Q: The target is a zinc ribbon domain-containing protein, with this sequence: MTSEAAVPPIEVPCPQCAVPVEPESLRCPSCREDLAALVRLRYAGRIDYNEALAAVRAGDDPSALVLLRRALAAEPGLLPARELLAAVEARLGV

The starting design is an 83-residue minibinder: SPPRILLAFAPLLVRELRQGDEDKVRPYEAAFRLLSKMLRAMKRRMRRRGVSEREVERIARPSSEAMREARRLLRELIRRAAQ

In silico complex, binder last:
Amino acid sequence: MTSEAAVPPIEVPCPQCAVPVEPESLRCPSCREDLAALVRLRYAGRIDYNEALAAVRAGDDPSALVLLRRALAAEPGLLPARELLAAVEARLGV
Amino acid sequence: SPPRILLAFAPLLVRELRQGDEDKVRPYEAAFRLLSKMLRAMKRRMRRRGVSEREVERIARPSSEAMREARRLLRELIRRAAQ
């Protein structure tokens, strides 16, 4: 297991203005567009990974397995999720 | 700057919709509507700047194709979720 830290959402530049969206509202500070739906879409895999990490820390490997497989379906190159999945699969014998 | 970030969202939406998660119908609908809105705005900005219709279509075509597929997948997901 090479990473146990949550992977926070990376700053998303507004596709119209190129400025970073506001972190809590997910709104562009320049054009005021509400970008929440696109930010959540782009980071779906990282959201699932962070929930899986919480499940592992709570001792719930079966839930973590489902979330990790979802995370990697959304973001196949998410290395922390690949590593955690391998560990969870090994513990569960799958 | 080029709208490359925006153009990448349509294939991403298709990939997410192919997961078939019926619990995410509302988020996927919101993403589809916002992305459609922003893609239309991008085309309008290109036209205002004098980009030819042929070049606008060339730039937008992969996203237009992906959005048609996303609409098909979303309609099917909505049908499954309603059953």

How does it sit on the target?

A: All structures and effects here are computed rather than measured, with each outcome resting on how a structure prediction model scores the interface. On the binder's first helix, Ile5 and Leu6 lie against target loop residues Pro13 and Pro15, while Phe9, Leu12, Leu13 and Glu16 cover a target helix bearing Leu38, Leu41 and Arg42. On the binder's second helix, Ala31 meets target Ala37, Leu34 and Met38 gather around target Leu35, and Lys37 forms a salt bridge with target Glu33.

Q: What happens with Leu6Lys and Leu12Val in the binder's first helix?

A: Predicted binding is much weaker. Leu6 rests on target Pro15, and Leu12 on target Leu41 and Arg42. The variant has no reliable placement, but a charge beside proline and a shorter side chain at position 12 could both cost nonpolar packing.

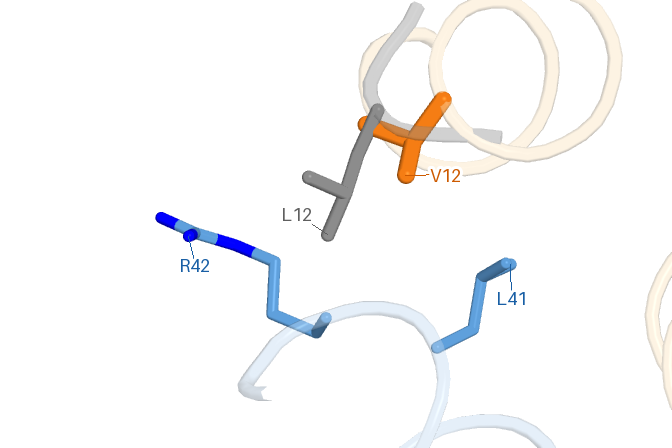
Leu12Val beside target Leu41 and Arg42, with the old side chain gray, the new one orange and target residues blue. In every panel, a dashed line is a polar contact in that particular model; only those that persist from model to model count as bonds in the text.

Q: And Ala31Thr with Leu34Met, in the second helix?

A: The calculation disfavors them. Thr31 only grazes target Ala37, where alanine fits closely, and Met34 keeps target Leu38 but loses Glu33 and Leu35. Binder Leu13 also leaves target Leu41, so the new side chains may be nudging the binder out of place.

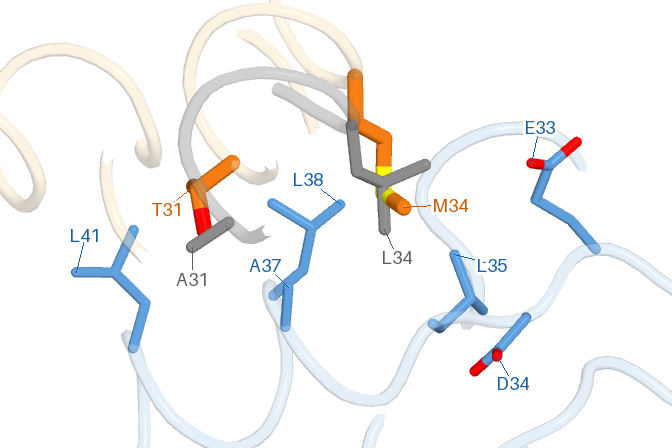
Leu34Met and Ala31Thr with target Glu33, Leu35, Ala37, Leu38 and Leu41.

Q: How about Phe9Leu in the first helix and Lys37Glu in the second?

A: This pair is expected to reduce affinity. Position 9 trades target Leu38 for Leu41 while keeping Arg42. At position 37, the salt bridge to target Glu33 gives way to two neighboring negative charges, which probably repel.

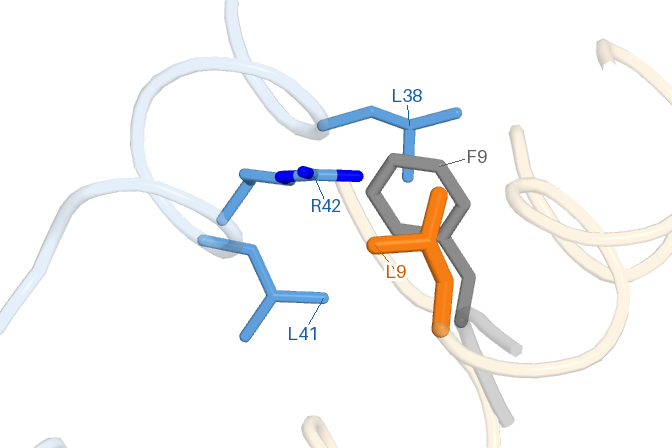
Phe9Leu near target Leu38, Leu41 and Arg42.

Q: What of Asp21Ala, in the loop between those helices, with Leu34Ala?

A: Predicted binding is about the same. Position 21 loses only a glancing contact with target Arg70. Ala34 retains target Leu38 but no longer reaches Glu33 or Leu35. Binder Lys37 and Met38 settle against target Glu33, perhaps compensating, although Met38 leaves target Pro15.

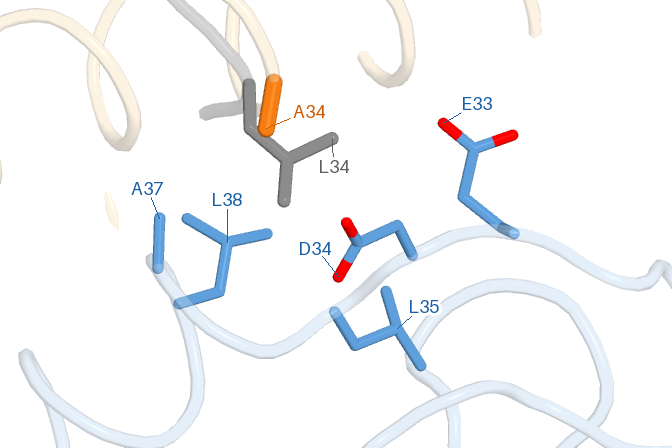
Leu34Ala among target Glu33, Leu35 and Leu38.

Q: Suppose Phe9Leu comes with the loop replacement Lys24Gln?

A: The score is essentially level. Leu9 holds target Leu38 and Arg42 and adds Pro15, while Gln24 removes a positive charge near target Arg70. Since leucine is tolerated here, Lys37Glu looks the likelier cause of the earlier loss.

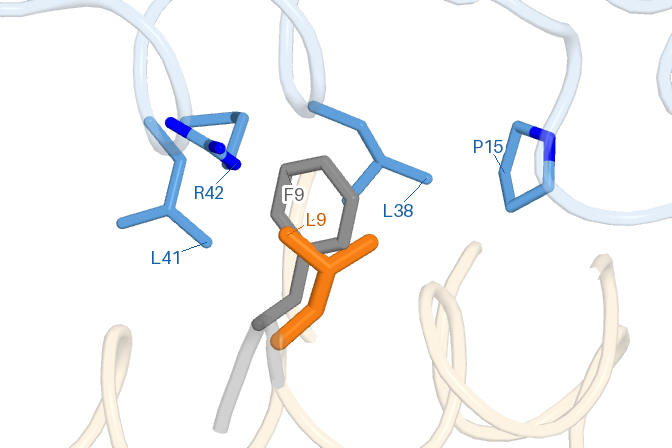
Phe9Leu with target Pro15, Leu38, Leu41 and Arg42.

Q: What do Glu16Met in the first helix and Leu34Tyr in the second do?

A: They are strongly disfavored by the calculation. Glu16 originally lies on target Leu41, and Leu34 among target Glu33, Leu35 and Leu38. Tyrosine may be too bulky for that space, but the modelled arrangement is too uncertain to show it.

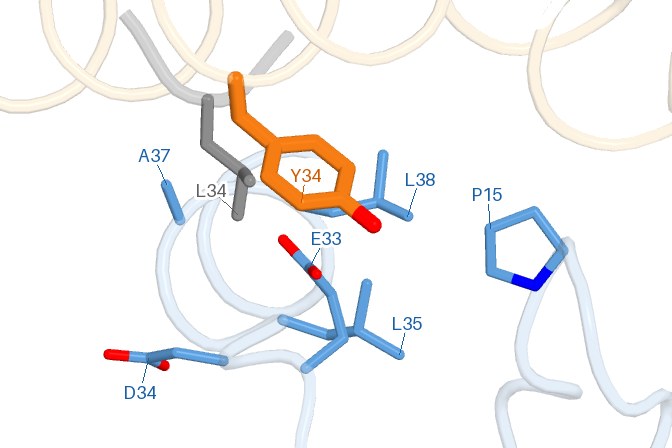
Leu34Tyr near target Pro15, Glu33, Leu35 and Leu38.

Q: And Leu13Met in the first helix, with Lys24Gln?

A: Expected affinity hardly changes, so the starting design remains the best design so far. Methionine, also nonpolar, takes over leucine's contact with target Leu41. Gln24 just brushes target Arg70, and removing the like charge again brings no evident benefit.

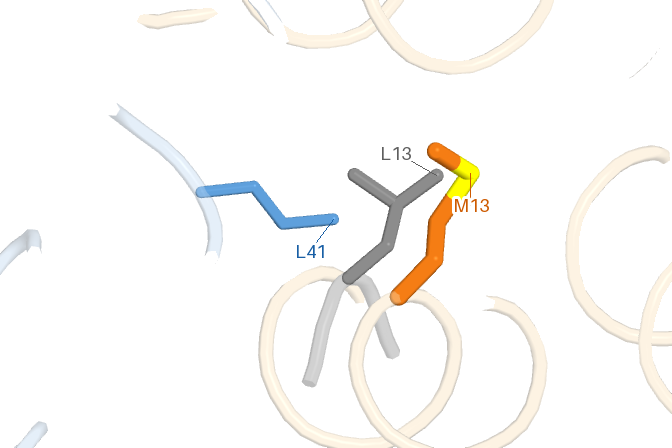
Leu13Met beside target Leu41.

Q: What if Leu6Tyr in the first helix is paired with Lys37Ile in the second?

A: That is expected to reduce affinity greatly, and the binder has no trustworthy position on the target. Isoleucine cannot form lysine's salt bridge to target Glu33, and tyrosine may be too large for the spot where Leu6 meets target Pro15. Either replacement could be responsible.

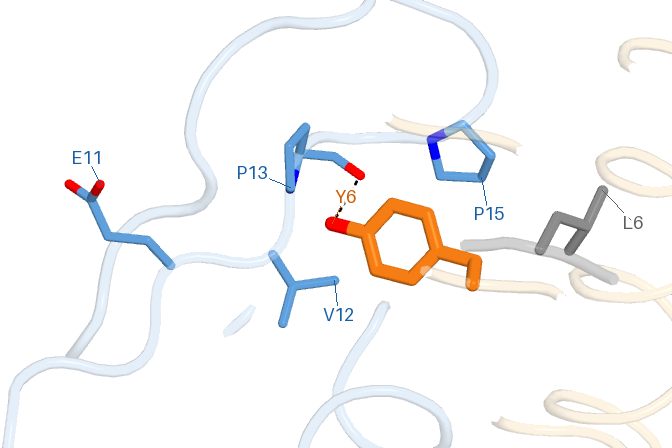
Leu6Tyr beside target Glu11, Val12, Pro13 and Pro15.

Q: What about Leu13Glu with Glu16Ser?

A: That variant is far inferior by the score. Both original side chains lean on target Leu41, and no dependable binding mode emerges without them. A charge at position 13 and a very short side chain at position 16 are presumably poor cover for that leucine.

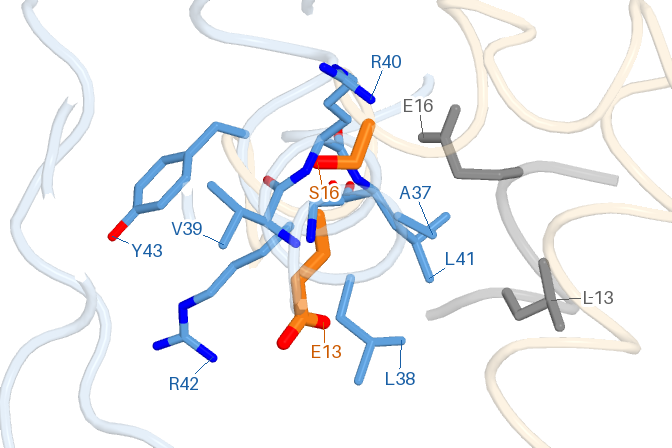
Glu16Ser and Leu13Glu laid onto the earlier design's pose, along target Ala36 to Tyr43.

Q: How does Phe9Glu with Asp21Glu fare?

A: Predicted binding is weaker. Glu9 keeps target Leu38 and forms a salt bridge with target Arg42, while position 21 still only skims target Arg70. However, binder Leu6 loses target Pro15 and binder Ala31 loses target Ala37. The new charge pair apparently does not repay the lost packing.

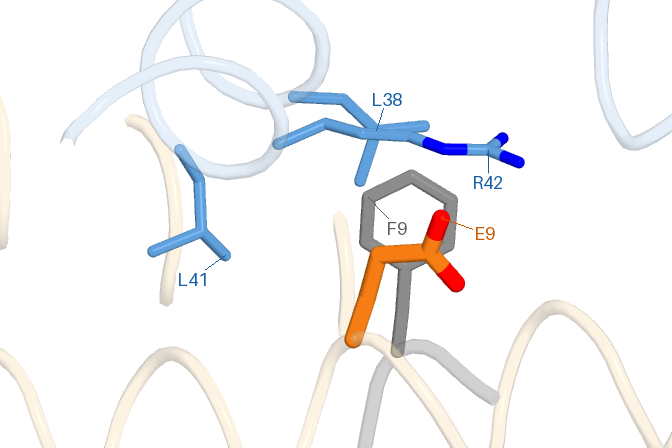
Phe9Glu with target Leu38, Leu41 and Arg42.

Q: And a larger side chain on each helix, Leu6Trp and Ala31Met?

A: The calculation heavily disfavors the combination. Leu6 fits against target Pro15 and Ala31 against target Ala37, whereas the variant cannot be placed with confidence. Two alanines in contact imply closely spaced helices, so methionine may not fit, and tryptophan could likewise crowd the target loop.

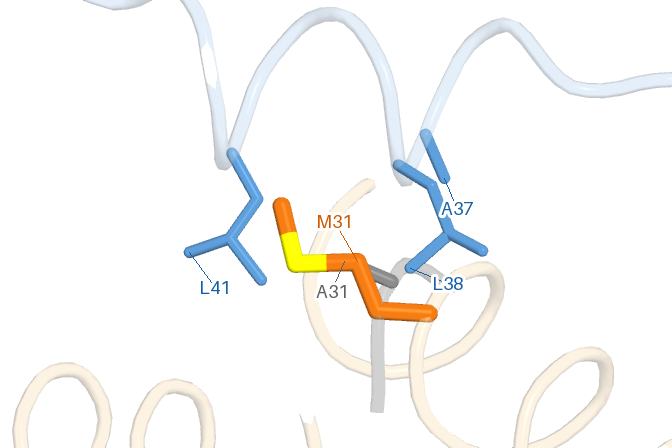
Ala31Met near target Ala37, Leu38 and Leu41.

Q: What comes of Arg15Lys in the first helix with Asp21Phe in the loop?

A: Predicted binding is much stronger, and this variant becomes the best design so far, with both replacements carried forward. Phe21 lies against target Arg70, which aspartate hardly reaches. Lys15 lightly touches target Ala73 and Ala74, whereas arginine makes no consistent contact. Two salt bridges also appear, from binder Asp23 to target Arg70 and from binder Lys24 to target Asp48. An aromatic ring suits arginine's long side chain and flat charged end, so it may seat the loop for those charge pairs, though the two replacements are not tested separately.

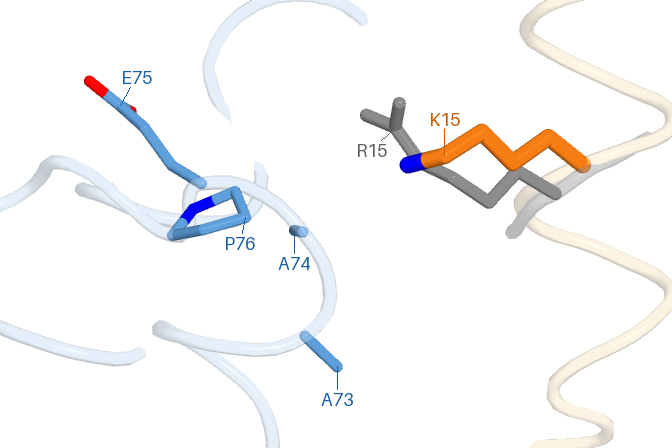
Arg15Lys beside target Ala73, Ala74, Glu75 and Pro76.

Q: From that design, what do Leu13Lys and Phe21Met do?

A: They are expected to reduce affinity sharply. Leu13 covers target Leu41 and Phe21 rests on target Arg70, but the variant yields no credible arrangement. Lysine brings a charge to a nonpolar contact, echoing the variant with glutamate there, and methionine lacks the ring's flat face. Both may contribute.

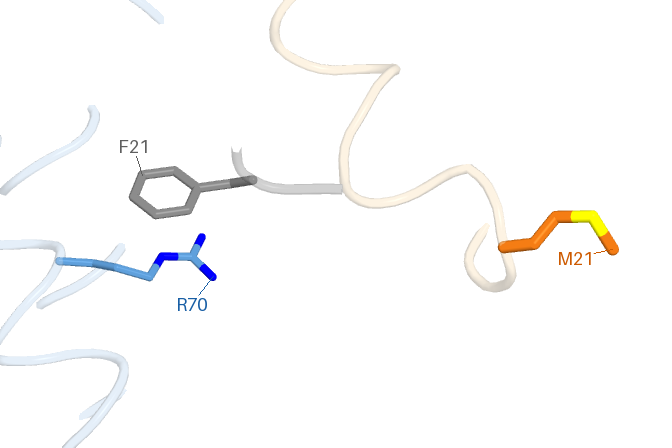
Phe21Met laid onto the earlier design's pose, next to target Arg70.

Q: How about Glu16Leu and Gln19Leu, toward the end of the first helix?

A: This variant is superior by the score and becomes the best design so far, so both leucines stay. Leu16 keeps glutamate's contact with target Leu41 and adds target Ala44 and Ala74. Leu19 sits against target Ala73 and Ala74, where glutamine only brushes Ala73. Binder Tyr28 and Ala31 also close on target Leu41, while binder Leu12 leaves target Arg42. This patch of alanine and leucine offers polar side chains little to bond with, which probably explains the preference.

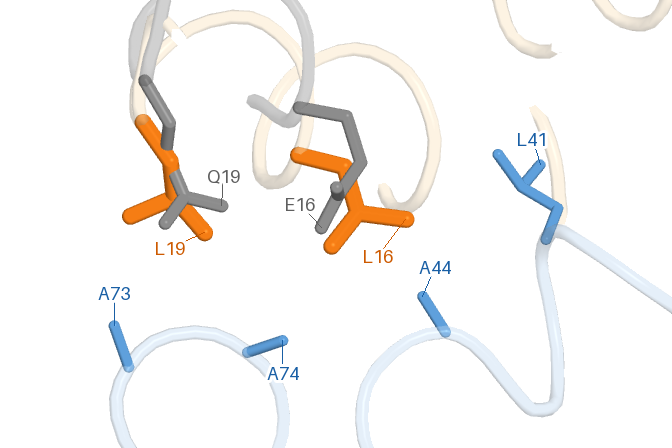
Glu16Leu and Gln19Leu with target Leu41, Ala44, Ala73 and Ala74.

Q: And Leu12Tyr in the first helix with Arg45Lys in the second?

A: The calculation shows no clear preference, and neither replacement is kept. Tyr12 holds target Leu41 and regains Arg42, while lysine at position 45, like arginine, only grazes target Gln16. Binder Phe9 gains target Pro15 but binder Leu19 loses target Ala74, so the shifts may cancel.

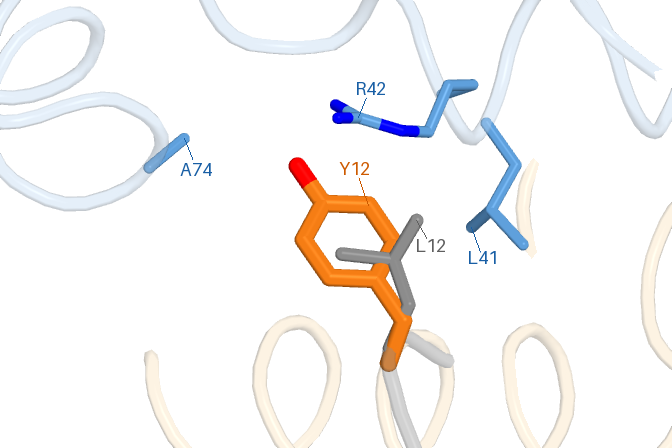
Leu12Tyr near target Leu41, Arg42 and Ala74.

Q: What about Leu12Asn with the loop replacement Lys24Arg?

A: Predicted binding is weaker. Asn12 scarcely reaches target Leu41, against which leucine sits firmly. Arg24 behaves like lysine, pairing with target Asp48 while lying near the positive target Arg70. Elsewhere, binder Phe9 trades target Val12 for Pro15, and binder Arg45 settles on target Gln16. Poorer cover of target Leu41 by a short polar side chain is a plausible cause, though Arg24 may share in it.

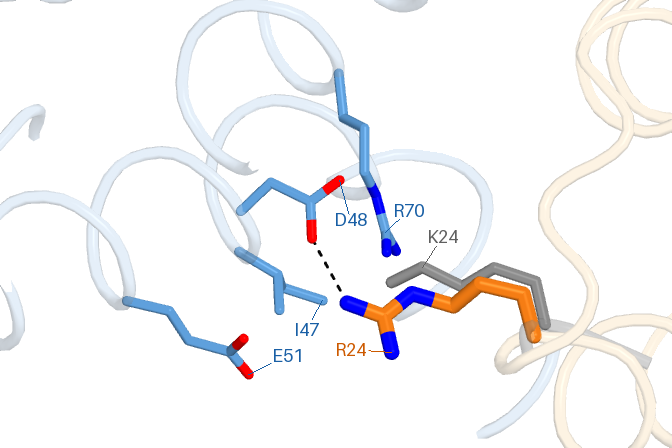
Lys24Arg among target Ile47, Asp48, Glu51 and Arg70.

Q: How do Phe9Val and Lys24Tyr compare with the best design so far?

A: By the score, they are far inferior. Val9 touches target Leu41 instead of Val12 and Leu38. Tyr24 lies on target Arg70 and hydrogen bonds to it and to target Asp48, but the salt bridge is gone. Binder Leu12 and Met38 gain target Arg42 and Leu38 respectively, yet binder Ile5 loses target Ala18 and binder Leu16 loses target Ala44. The new contacts seem not to make up for phenylalanine's reach and lysine's charge.

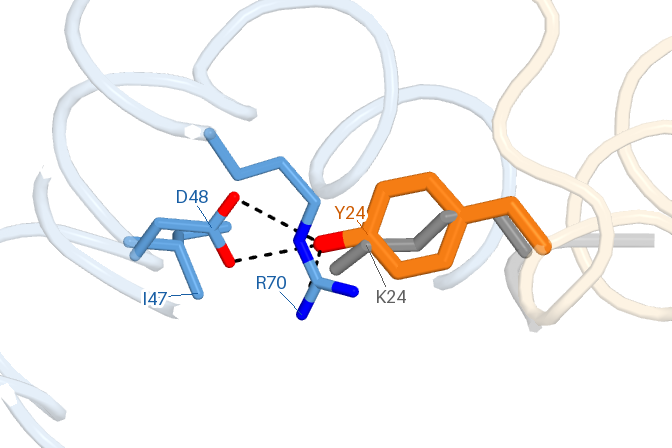
Lys24Tyr with target Ile47, Asp48 and Arg70.

Q: Suppose Lys24Ala comes with Leu35Asp in the binder's second helix?

A: Predicted binding is far weaker, and the binder's placement becomes uncertain. Alanine cannot keep the salt bridge to target Asp48, and aspartate puts a charge where binder Leu35 meets target Leu38. Either change could plausibly unsettle the interface.

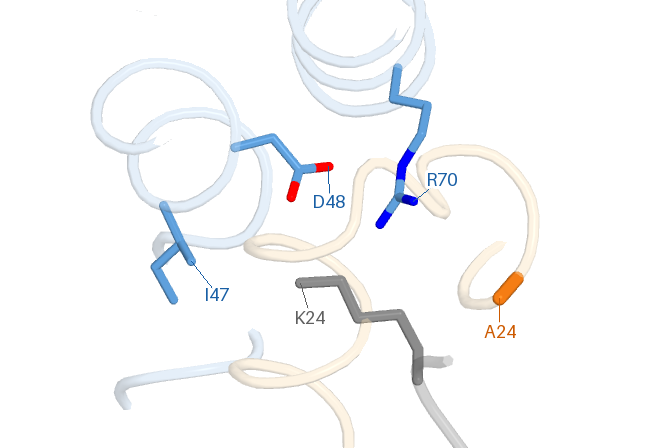
Lys24Ala laid onto the earlier design's pose, near target Ile47, Asp48 and Arg70.

Q: And Phe9Met with Lys24Arg?

A: The pair is disfavored by the calculation. Met9 keeps target Leu38 but not Val12, and binder Ile5 slips off target Ala18. Arg24 again preserves the salt bridge to target Asp48 and stays near target Arg70. A looser hold on the target loop could explain the loss, but both variants with Arg24 fall short, so it may carry a cost that its contacts do not reveal.

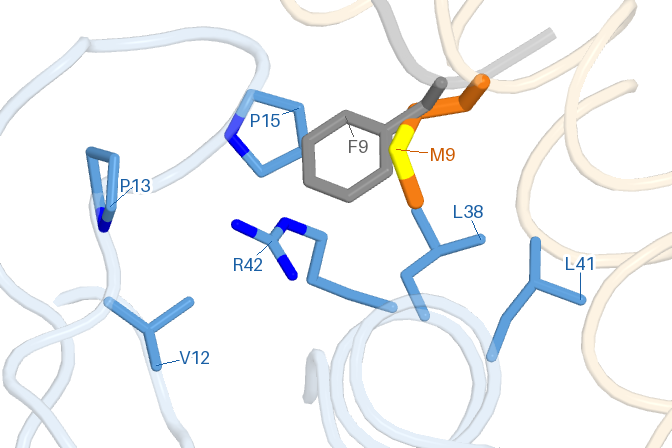
Phe9Met with target Val12, Pro13, Pro15, Leu38, Leu41 and Arg42.

Q: Which design is best overall?

A: It is the one carrying Arg15Lys, Glu16Leu, Gln19Leu and Asp21Phe: SPPRILLAFAPLLVKLLRLGFEDKVRPYEAAFRLLSKMLRAMKRRMRRRGVSEREVERIARPSSEAMREARRLLRELIRRAAQ

Its predicted binding is much stronger than that of the starting design, and its interface is modelled with confidence.

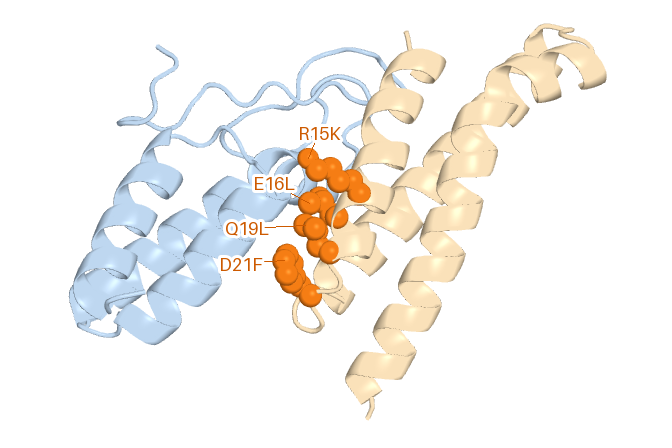
The whole final complex, with the target pale blue, the binder pale orange and the side chains that differ from the start as orange spheres.

Q: So what does this target want from a binder?

A: The predictions favor a broad nonpolar face over target Leu38 and Leu41, supplied by binder Phe9, Leu12, Leu13, Tyr28, Ala31, Leu34 and Leu35. At one end, binder Ile5, Leu6 and Met38 hold the target loop around Pro15. At the other, the calculation prefers leucines at binder positions 16 and 19, introduced together, over target Ala44, Ala73 and Ala74. There is some latitude, since variants with leucine at 9, tyrosine at 12, methionine at 13 or alanine at 34 can score about the same as their parent designs.

Around that face, the favored design has an aromatic ring at position 21 against target Arg70, and Lys15 hydrogen bonded to the backbone of target Ala74. It also has matched charges, with binder Asp23, Lys24 and Lys37 facing target Arg70, Asp48 and Glu33 respectively.

Because the replacements come in pairs, what to avoid is an inference. The predictions disfavor variants with charges at binder positions 6, 9, 13 or 35, shorter side chains at 12, large rings at 6 or 34, or residues bigger than alanine at 31. They also disfavor those that give up Lys37 or, once the loop engages the target, Lys24 and Phe9.